Substitutions in a minibinder for 2-dehydropantoate 2-reductase

The target is 2-dehydropantoate 2-reductase from Erysipelotrichaceae, or possibly one domain of it.

Target sequence: MNKEKIETVLVCGRGAVGMTMGDLFDAHLPKGNFAFLCDPPRARRYAKKPVQFNGEPKTYPVLASDDPNGFKADLVLFACKAYSLDEAIEQARPFIDDQTIFMSAINGISSEDKLMEAFPNNPVIHTIAQNMDARYDPKAQILQFTTRGELVFGPAKEELTSQADRVQALFDACQIPYIRSQSILLDQYRKLMFNCGINQVCAAYQATYGDVAKNPVLNQIFRQAMEEARTVLAAMGEDPGRKSLENWCYKVGTFDPDSMPSMAQDVLHQRPVELELFSGTVVPKAHTLHIPVPVLEDLMDRIEKRVSEYSNL

Starting minibinder, 67 residues: MSVEEVLNELEKEGVPPAAAYIAKATLENPEKLIEQSEKLEVPEEFKEEKERILKSAKIVREMLKSR

Predicted starting complex, target first:
């Protein structure tokens, strides 16, 4: 017997996406129907200090992974870093049942495959987080955003249409900004093409959006990275399209010229990077398909070199 | 007419609008592009393109000085 409504929501990850969307779930769901999931040390720390949310102190429900307290999630949203996903999956297992819907706001195309492998009998609704301008300082517990962003989602298979309808009803009830996609896999491929270019060029060269839009050398590297990714993705079954590539070239010039995408920010702040989401996904597939991707390989090597310089202190 | 309006018009004519960003930046401040580009370590396949870009920006700089 399937529930008609999603009533309980668990968010795994308290980064920018997790916090901005979790805030809305908390504000609109009945008390006790929403929580963040984290390990026990984090649960204790979060209980002690409010988050400064655009200058306003807020506290949110938190569940420790070792204390489910009878909570069963109708929906789990993974909004953690890619390198934390395996741990987050194991933390979530006590909180789910065979009706639980899984969503992932993690960049790239691989996290939903991991969810389907870990939970083969549960629905997985493919998701993209986009158009967010938010910063979260976890030590200070300060979240600031100018744009909350939106979730693009849709059924990857016709059989999942009713589950996507249930997600849409939840998002309407919680005022989650969203777009219901008619072709979610194509939308993911288009975003992956863009991120193989912009995230990696900006991380490799410590460049801003303005640098990529206006410096012709960086612009050409960005274009070629996207063209290589497009070629591999087309051979995998979904061509993002040259028109989408040209649209991204235009759109990068409309972004804040002094801002950087997330991977470049991670390098700047000497944090781990999510390289596996971009070149780490596309390059192995290119090799299997015998498609040359020298720009993506070079970007991957440069980023790995930068990361090794601060990881090997 | 704004840069955005110009770029939209170029797209209607089938001209890549992103090329206009680069052209404008080169004319407004070629020295900035020269300084940025000289510092870039590029893949081998881009070294000739980098040299052409630097040469063009240096020519533009000299032409603007003579005005």
């Amino acid at each position: 017997m399937n529930k008609e409504k999603i009533e309980t929501v668990l968010v795994c990850g308290r980064g920018a996406v997790g916090m901005t969307m979790g805030d809305l779930f908390d504000a609109h769901l009945p008390k006790g129907n929403f929580a963040f999931l984290c390990d026990p040390p984090r649960a204790r720390r979060y209980a002690k200090k409010p988050v400064q949310f655009n200058g306003e102190p807020k506290t949110y429900p938190v569940l420790a992974s070792d204390d489910p307290n009878g909570f069963k999630a109708d929906l789990v949203l993974f909004a953690c870093k890619a390198y934390s996903l395996d741990e987050a999956i194991e933390q979530a297992r006590p909180f789910i049942d065979d009706q639980t819907i899984f969503m992932s706001a993690i960049n790239g195309i691989s996290s939903e495959d991991k969810l389907m492998e870990a939970f083969p009998n549960n629905p997985v609704i493919h998701t993209i987080a986009q158009n967010m301008d938010a910063r979260y300082d976890p030590k200070a517990q300060i979240l600031q955003f100018t744009t909350r962003g939106e979730l693009v989602f849709g059924p990857a298979k016709e059989e999942l249409t009713s589950q996507a309808d249930r997600v849409q009803a939840l998002f309407d009830a919680c005022q989650i900004p969203y777009i219901r996609s008619q072709s979610i896999l194509l939308d993911q491929y288009r975003k992956l093409m863009f991120n193989c270019g912009i995230n990696q060029v900006c991380a490799a060269y410590q460049a801003t959006y303005g640098d990529v839009a206006k410096n012709p050398v960086l612009n050409q590297i960005f274009r070629q990275a996207m063209e290589e990714a497009r070629t591999v993705l087309a051979a995998m079954g979904e061509d993002p399209g040259r028109k989408s590539l040209e649209n991204w070239c235009y759109k990068v010039g409309t972004f804040d010229p002094d801002s950087m995408p997330s991977m470049a920010q991670d390098v700047l702040h000497q944090r781990p990077v999510e390289l596996e989401l971009f070149s780490g996904t596309v390059v192995p597939k290119a090799h299997t398909l015998h498609i040359p991707v020298p720009v993506l390989e070079d970007l991957m090597d440069r980023i790995e070199k930068r990361v090794s310089e601060y990881s090997n202190l | 007419m704004s840069v955005e309006e110009v770029l939209n018009e170029l797209e209607k004519e089938g001209v890549p609008p992103a090329a206009a960003y680069i052209a404008k930046a080169t004319l407004e401040n070629p020295e900035k592009l020269i300084e940025q580009s000289e510092k870039l370590e590029v893949p081998e396949e881009f070294k000739e393109e980098k040299e052409r870009i630097l040469k063009s920006a240096k020519i533009v700089r000299e032409m603007l000085k003579s005005r």

The site is mostly helical. It combines the target's nonpolar P216, V217, L218, I221 and V295 with polar neighbours such as N215 and Q220, and extends to C249, Y250 and G253. All structures and binding effects here are model predictions, not experimental findings.

Each mutant is made from, and compared with, the reference, meaning the best binder so far. The starting design is the first reference.

1. Binder P43 lies in a loop against target D298. Would the binder be expected to bind better or worse after P43M?

Prediction: Much better, and this mutant becomes the reference. M43 keeps D298 and also reaches target P294 and V295, plausibly because a longer nonpolar side chain covers more surface. Elsewhere, binder E28 gains a salt bridge to target K214 and L33 meets target N215, while contacts with target Y250 are lost, so the cause may not be purely local.

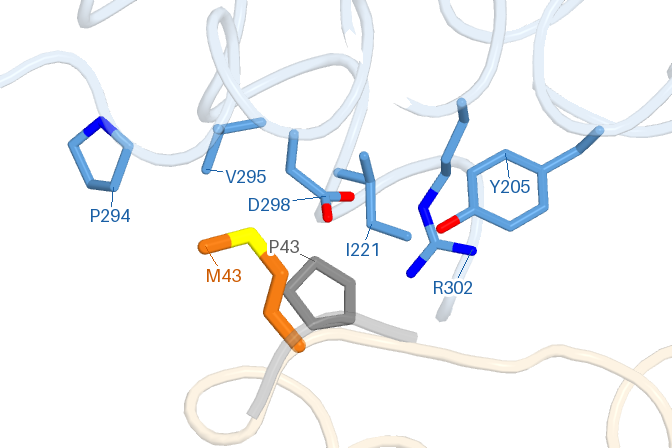
P43M, with the old side chain gray, the new one orange, and target residues including P294, V295 and D298 blue. The close-ups each come from a single predicted structure, whose polar contacts are dashed; only those that persist from model to model count as bonds in the text.

2. Binder E41 hydrogen-bonds through its backbone to target Y205 and R302, M43 touches target P294, V295 and D298, and A57 in helix 4 has no stable contact. Classify the computed effect of E41M/M43P/A57L on binding as increased, decreased, or unchanged.

Prediction: Increased. All three substitutions carry forward, restoring proline at 43. M41 keeps the backbone bonds, P43 retains only D298, and L57 reaches target P216. Helix 2 regains target C249 and Y250, while the E28 salt bridge and binder Q36's bond to target D211 disappear. Leucine against the proline ring may supply useful nonpolar packing, but its share is not isolated.

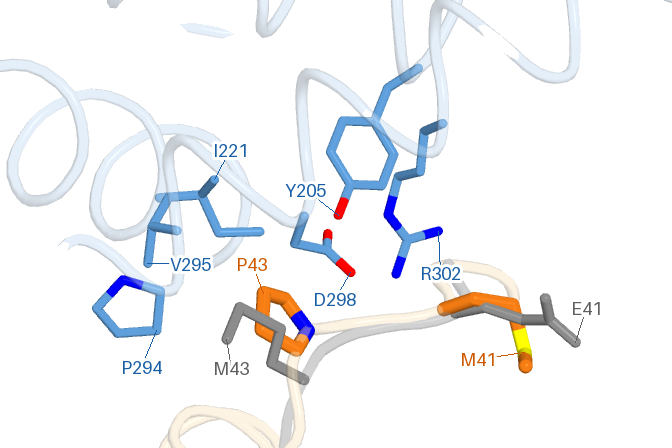
M43P and E41M beside target Y205, V295, D298 and R302.

3. Binder L7, in helix 1, has no lasting target contact in the reference. How should L7I be ranked against the reference in predicted binding?

Prediction: Far below the reference. I7 also stays off the target, but binder A18 and Y21 lose target C249, Y250 and G253, while I53 gains target Q220. Isoleucine branches nearer the backbone than leucine and may disturb the internal packing that positions helix 2.

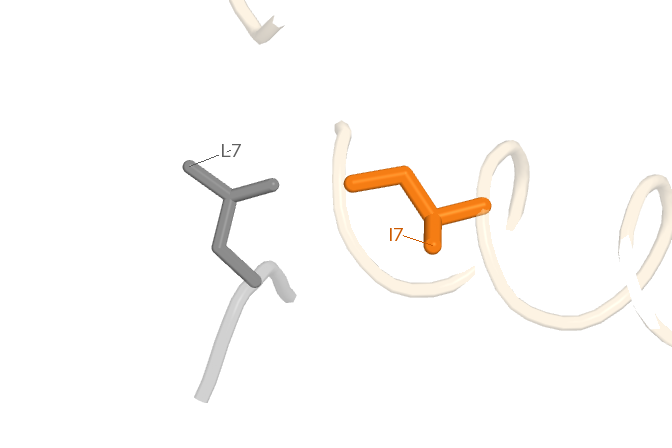
L7I, with the old binder laid onto the new pose and no target residue near enough to draw.

4. Binder P16 is a loop residue without a stable contact, Y21 in helix 2 rests on target Y250 and G253, and Q36 in helix 3 hydrogen-bonds to target N215. Categorise P16Y/Y21V/Q36T as modelled: affinity-enhancing, affinity-reducing, or affinity-neutral.

Prediction: Strongly affinity-reducing. Y16 finds no partner, V21 touches target N219 instead, and T36 only grazes N215. Neighbours in helix 2 also lose contacts with target K214, C249 and Y250. The shorter side chains at 21 and 36 probably cannot span the original gaps.

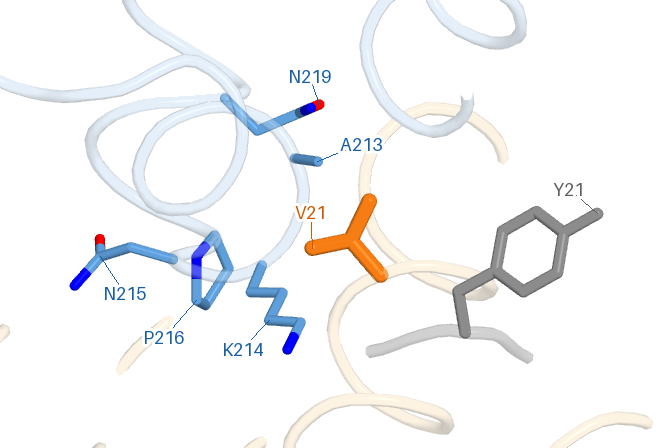
Y21V near target A213, K214 and N219, with the old binder laid onto the new pose.

5. Binder A18 touches target C249, while L33 lies against target N215 and both Q36 and S37 hydrogen-bond to it. Is binding expected to be better or worse after A18L/L33A/Q36R/S37A?

Prediction: Much worse, apparently. The mutant cannot be placed reliably on the target, so its contacts are unknown. Three partners of N215 change together, and alanine lacks serine's hydroxyl, which suggests that this cluster is disrupted.

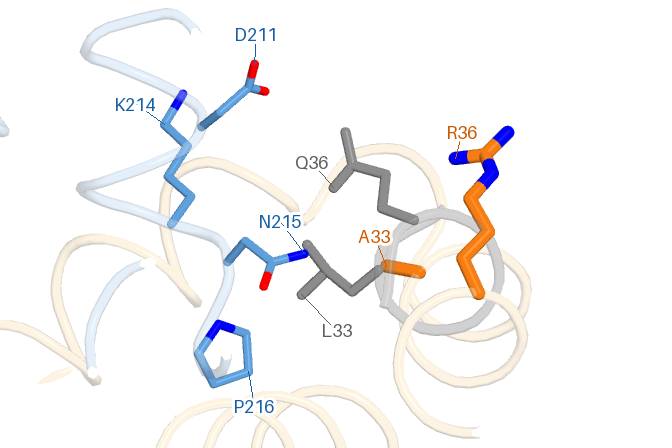
Q36R and L33A overlaid on the earlier pose, near target D211, N215 and P216.

6. Binder T26, in helix 2, makes no consistent contact with the target. Classify the predicted effect of T26I on binding as increased, decreased, or unchanged.

Prediction: Essentially unchanged, and the reference keeps threonine. I26 also has no steady partner, although binder K50 picks up target V217. Both side chains branch in the same place, which may make the exchange easy to accommodate.

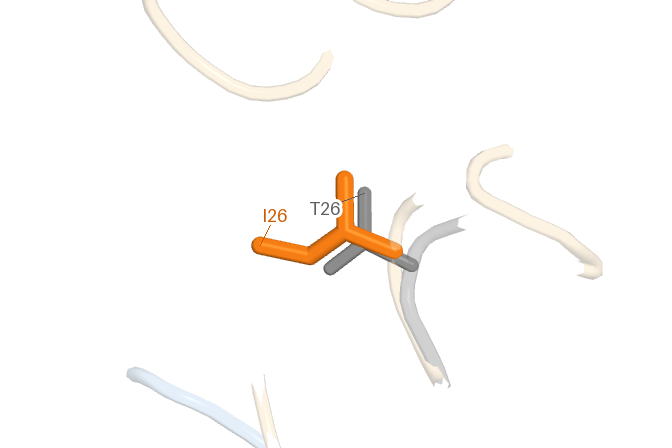
T26I, with no target residue close enough to show.

7. Binder L33, in helix 3, sits against target N215. Where should L33A rank against the reference in modelled binding?

Prediction: Far below the reference. No dependable bound arrangement emerges. Leucine's bulk probably supports the fit around N215, the binder's own fold, or both. This substitution alone could account for the result of mutant 5, though that does not show its companions there to be harmless.

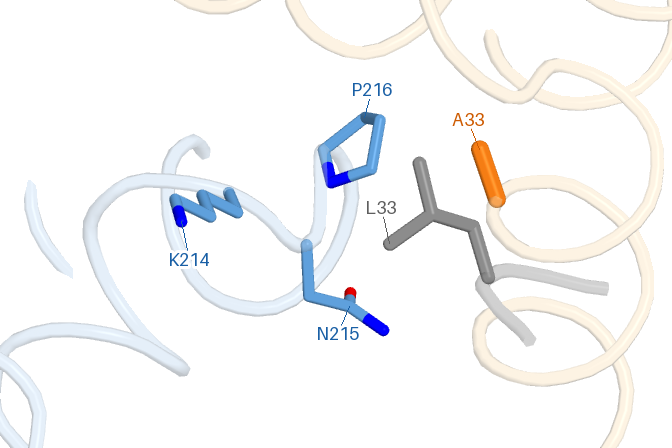
L33A beside target K214, N215 and P216.

8. Binder A25 touches target K214. In the loop after helix 3, L40 lies against target Y205, V217 and L218, and V42 against target I221. Categorise the expected effect of A25F/L40I/V42M: affinity-enhancing, affinity-reducing, or affinity-neutral.

Prediction: Strongly affinity-reducing. All three positions keep their partners, and M42 adds V217, so the local contacts do not explain the drop. Binder Y21, however, moves from target Y250 and G253 to A213 and K214, and F46 loses target Q220. Added bulk may displace neighbouring parts of the interface.

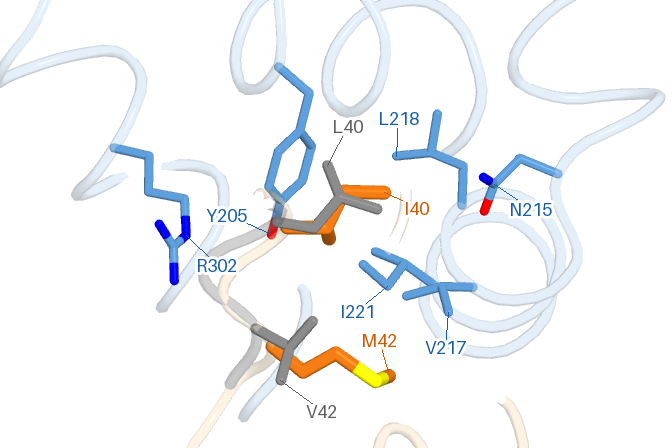
L40I and V42M with target Y205, V217, L218 and I221.

9. Binder Q36 hydrogen-bonds to target N215, L40 covers target Y205, V217 and L218, and loop residue E45 touches target P294 near the like-charged target E228. Would modelled binding be better or worse after Q36E/L40K/E45K?

Prediction: Much worse, with no trustworthy placement of the binder. K45 could in principle relieve charge repulsion, but K40 would put a charge on a largely nonpolar patch. That is a plausible cost, although the substitutions are not tested separately.

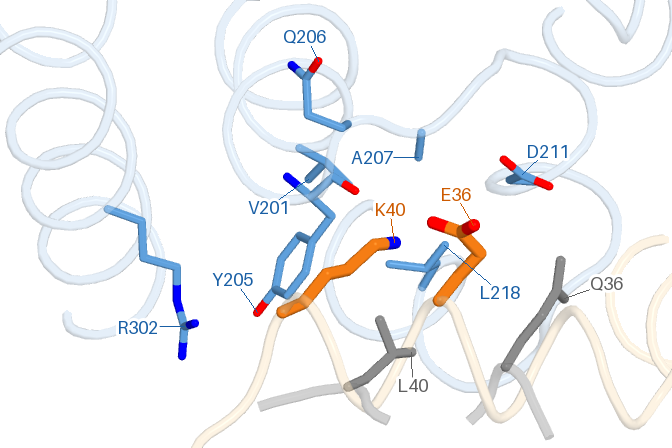
L40K and Q36E overlaid on the earlier pose, near target Y205, D211 and L218.

10. Binder Q36 bonds to target N215, and loop residue F46 touches target Q220, I221, Q224 and V295. In helix 4, E49 only brushes Q220 and M63 has no stable contact. Classify the computed effect of Q36H/F46L/E49R/M63L on binding as increased, decreased, or unchanged.

Prediction: Increased, and all four substitutions enter the reference. H36 keeps the N215 bond and adds contact with target D211. The smaller L46 retains I221 and V295, R49 lies along Q220 and hydrogen-bonds to it, and L63 stays off the target. Binder S37 and K50 also gain target V217, and P43 gains V295. Leucine on the nonpolar surface and a long hydrogen-bond donor at the glutamine may divide the work well, but no single substitution can take the credit.

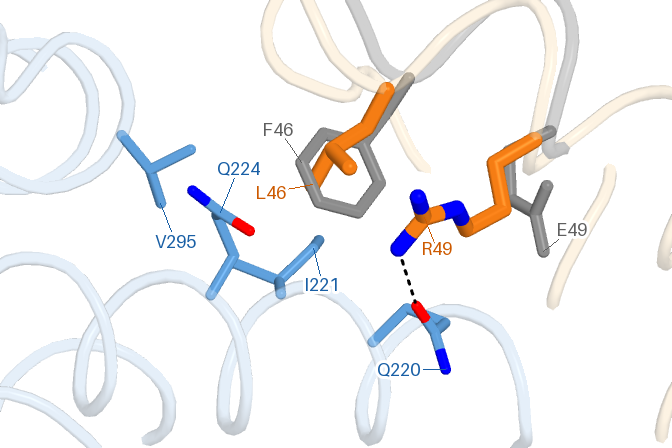
F46L and E49R with target Q220, I221, Q224 and V295.

11. Binder L33 now touches target N215 and P216, S37 bonds to N215 and touches target V217, and the M41 backbone bonds to target Y205 and R302. How should L33I/S37H/M41E be ranked against the reference in predicted binding?

Prediction: Far below the reference, and its position on the target is uncertain. Histidine may be too large for serine's place, and isoleucine may fit differently at 33. Glutamate at 41 makes the same backbone bonds in earlier designs, so it is a less obvious suspect.

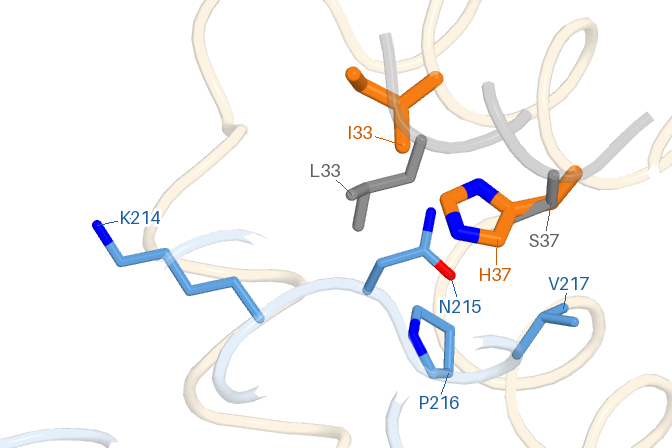
S37H and L33I overlaid on the earlier pose, near target N215, P216 and V217.

12. Binder P17 touches target Y250, S37 meets target N215 and V217, V42 touches target I221, and I53 in helix 4 covers target P216 and V217. Categorise P17M/S37K/V42Y/I53A as modelled: affinity-enhancing, affinity-reducing, or affinity-neutral.

Prediction: Strongly affinity-reducing. There is no reliable complex to inspect. Lysine and tyrosine may crowd places held by small residues, while alanine at 53 would remove nonpolar packing.

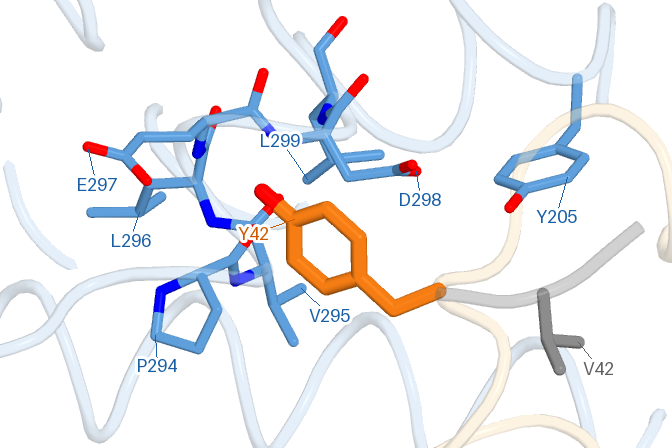
V42Y overlaid on the earlier pose, near target Y205, V295, D298 and L299.

13. Binder Y21 touches target A213, Y250 and G253 and hydrogen-bonds to the Y250 backbone. M41 bonds to target Y205 and R302, R49 bonds to target Q220, and I53 covers target P216 and V217. Should we expect better or worse binding after Y21F/M41E/R49K/I53K?

Prediction: Much worse. The binder shifts, and none of the four new residues holds a steady contact. Binder H36 also loses target D211, and V42 loses target I221. A charge facing P216 and V217 and the loss of tyrosine's hydroxyl are both plausible causes.

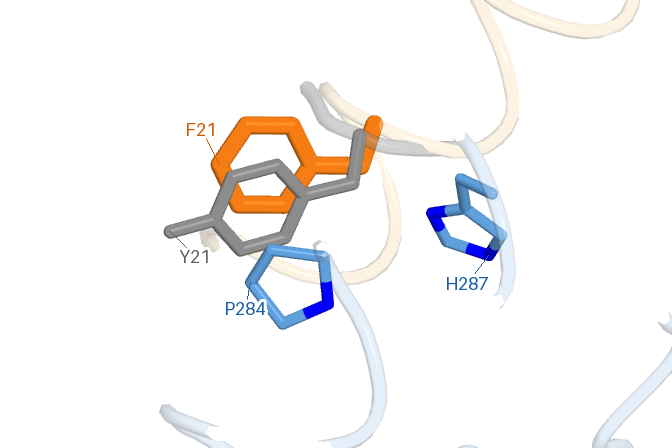
Y21F with target P284 and H287, the old binder laid onto the new pose.

14. Binder A25 touches target K214, L33 meets target N215 and P216, V42 rests on target I221, and R49 bonds to target Q220. Classify the expected effect of A25V/L33A/V42E/R49D on binding as increased, decreased, or unchanged.

Prediction: Greatly decreased, with no well-defined docking. L33A is already damaging alone in mutant 7. In addition, E42 would bring a charge to nonpolar I221, and the short D49 is unlikely to reproduce arginine's reach.

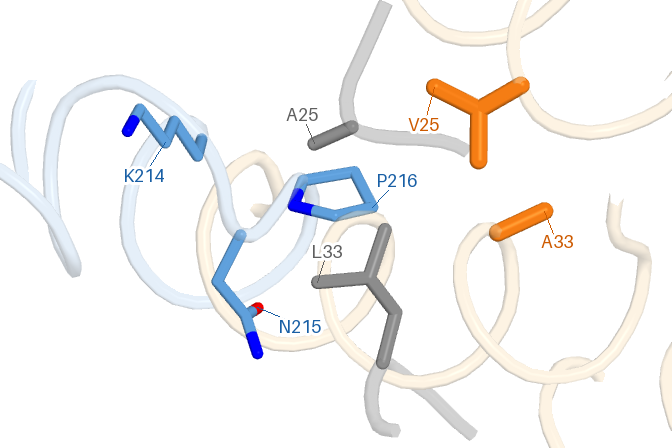
L33A and A25V overlaid on the earlier pose, near target K214, N215 and P216.

15. Binder Y21 lies against target A213, Y250 and G253, I22 against target K214, P216 and N219, and L40 against target Y205, V217 and L218. Where should Y21R/I22F/L40A rank against the reference in computed binding?

Prediction: Far below the reference. The arrangement is too uncertain to assign contacts. Losing the ring at 21, crowding at 22 and uncovering the nonpolar patch at 40 could each contribute.

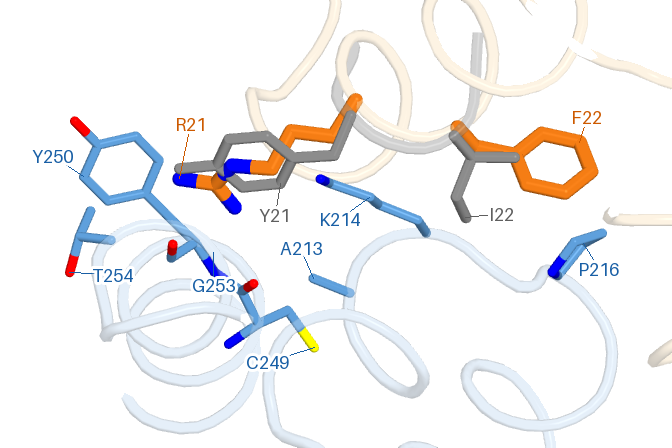
I22F and Y21R overlaid on the earlier pose, near target K214, P216, Y250 and G253.

16. Binder Y21 rests on and bonds to target Y250, A25 touches target K214, and I53 covers target P216 and V217. Categorise the predicted effect of Y21H/A25D/I53W: affinity-enhancing, affinity-reducing, or affinity-neutral.

Prediction: Strongly affinity-reducing, again without a credible bound structure. Aspartate might seem a natural partner for K214, but any benefit fails to rescue this combination. Histidine has less reach than tyrosine, and tryptophan may overfill the space at 53.

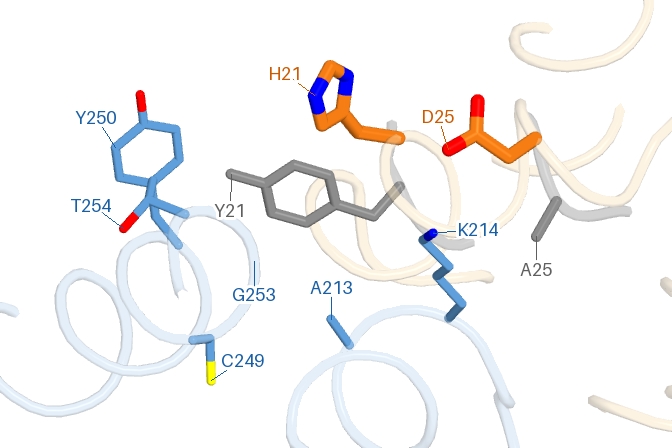
Y21H and A25D overlaid on the earlier pose, near target A213, K214, Y250 and G253.

The best design overall is mutant 10, which differs from the start by Q36H/E41M/F46L/E49R/A57L/M63L. It is predicted to bind far better than the starting design, and its interface is modelled with confidence.

Final sequence: MSVEEVLNELEKEGVPPAAAYIAKATLENPEKLIEHSEKLMVPEELKERKERILKSLKIVRELLKSR

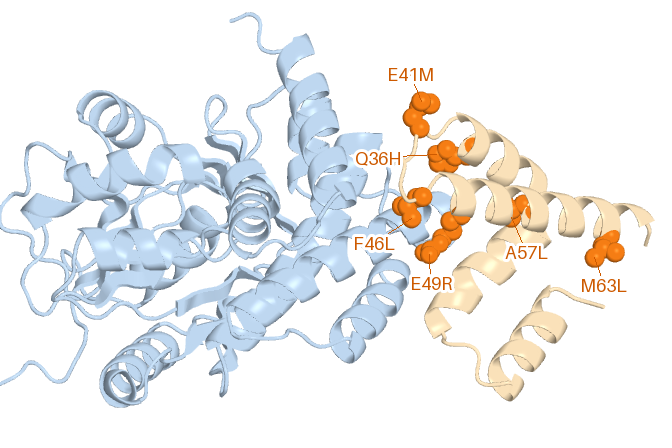
The final complex, with the target pale blue, the binder pale orange, and side chains that differ from the start as orange spheres.

The predictions favor a binder that covers the target's nonpolar surface with medium-sized aliphatic side chains. Binder L40 meets target Y205, V217 and L218, binder V42 and L46 meet target I221, and binder I53 and L57 meet target P216. Leucine at binder position 33, beside target N215 and P216, has direct support from a single substitution. At 43, methionine is a large predicted gain alone, although the best design has proline.

Around this core, the favored design hydrogen-bonds from H36 and the small S37 to target N215, from R49 to target Q220, and from the aromatic Y21 to the backbone of target Y250. Binder position 41 reaches target Y205 and R302 through its backbone with either side chain tried.

The predictions argue against shortening binder L33 or placing isoleucine at 7, even though that position has no steady target contact in the best design. Less certainly, because the evidence comes from combined substitutions, they disfavor replacing Y21, adding bulk at 25 or 37, and putting charges at 40, 42 or 53.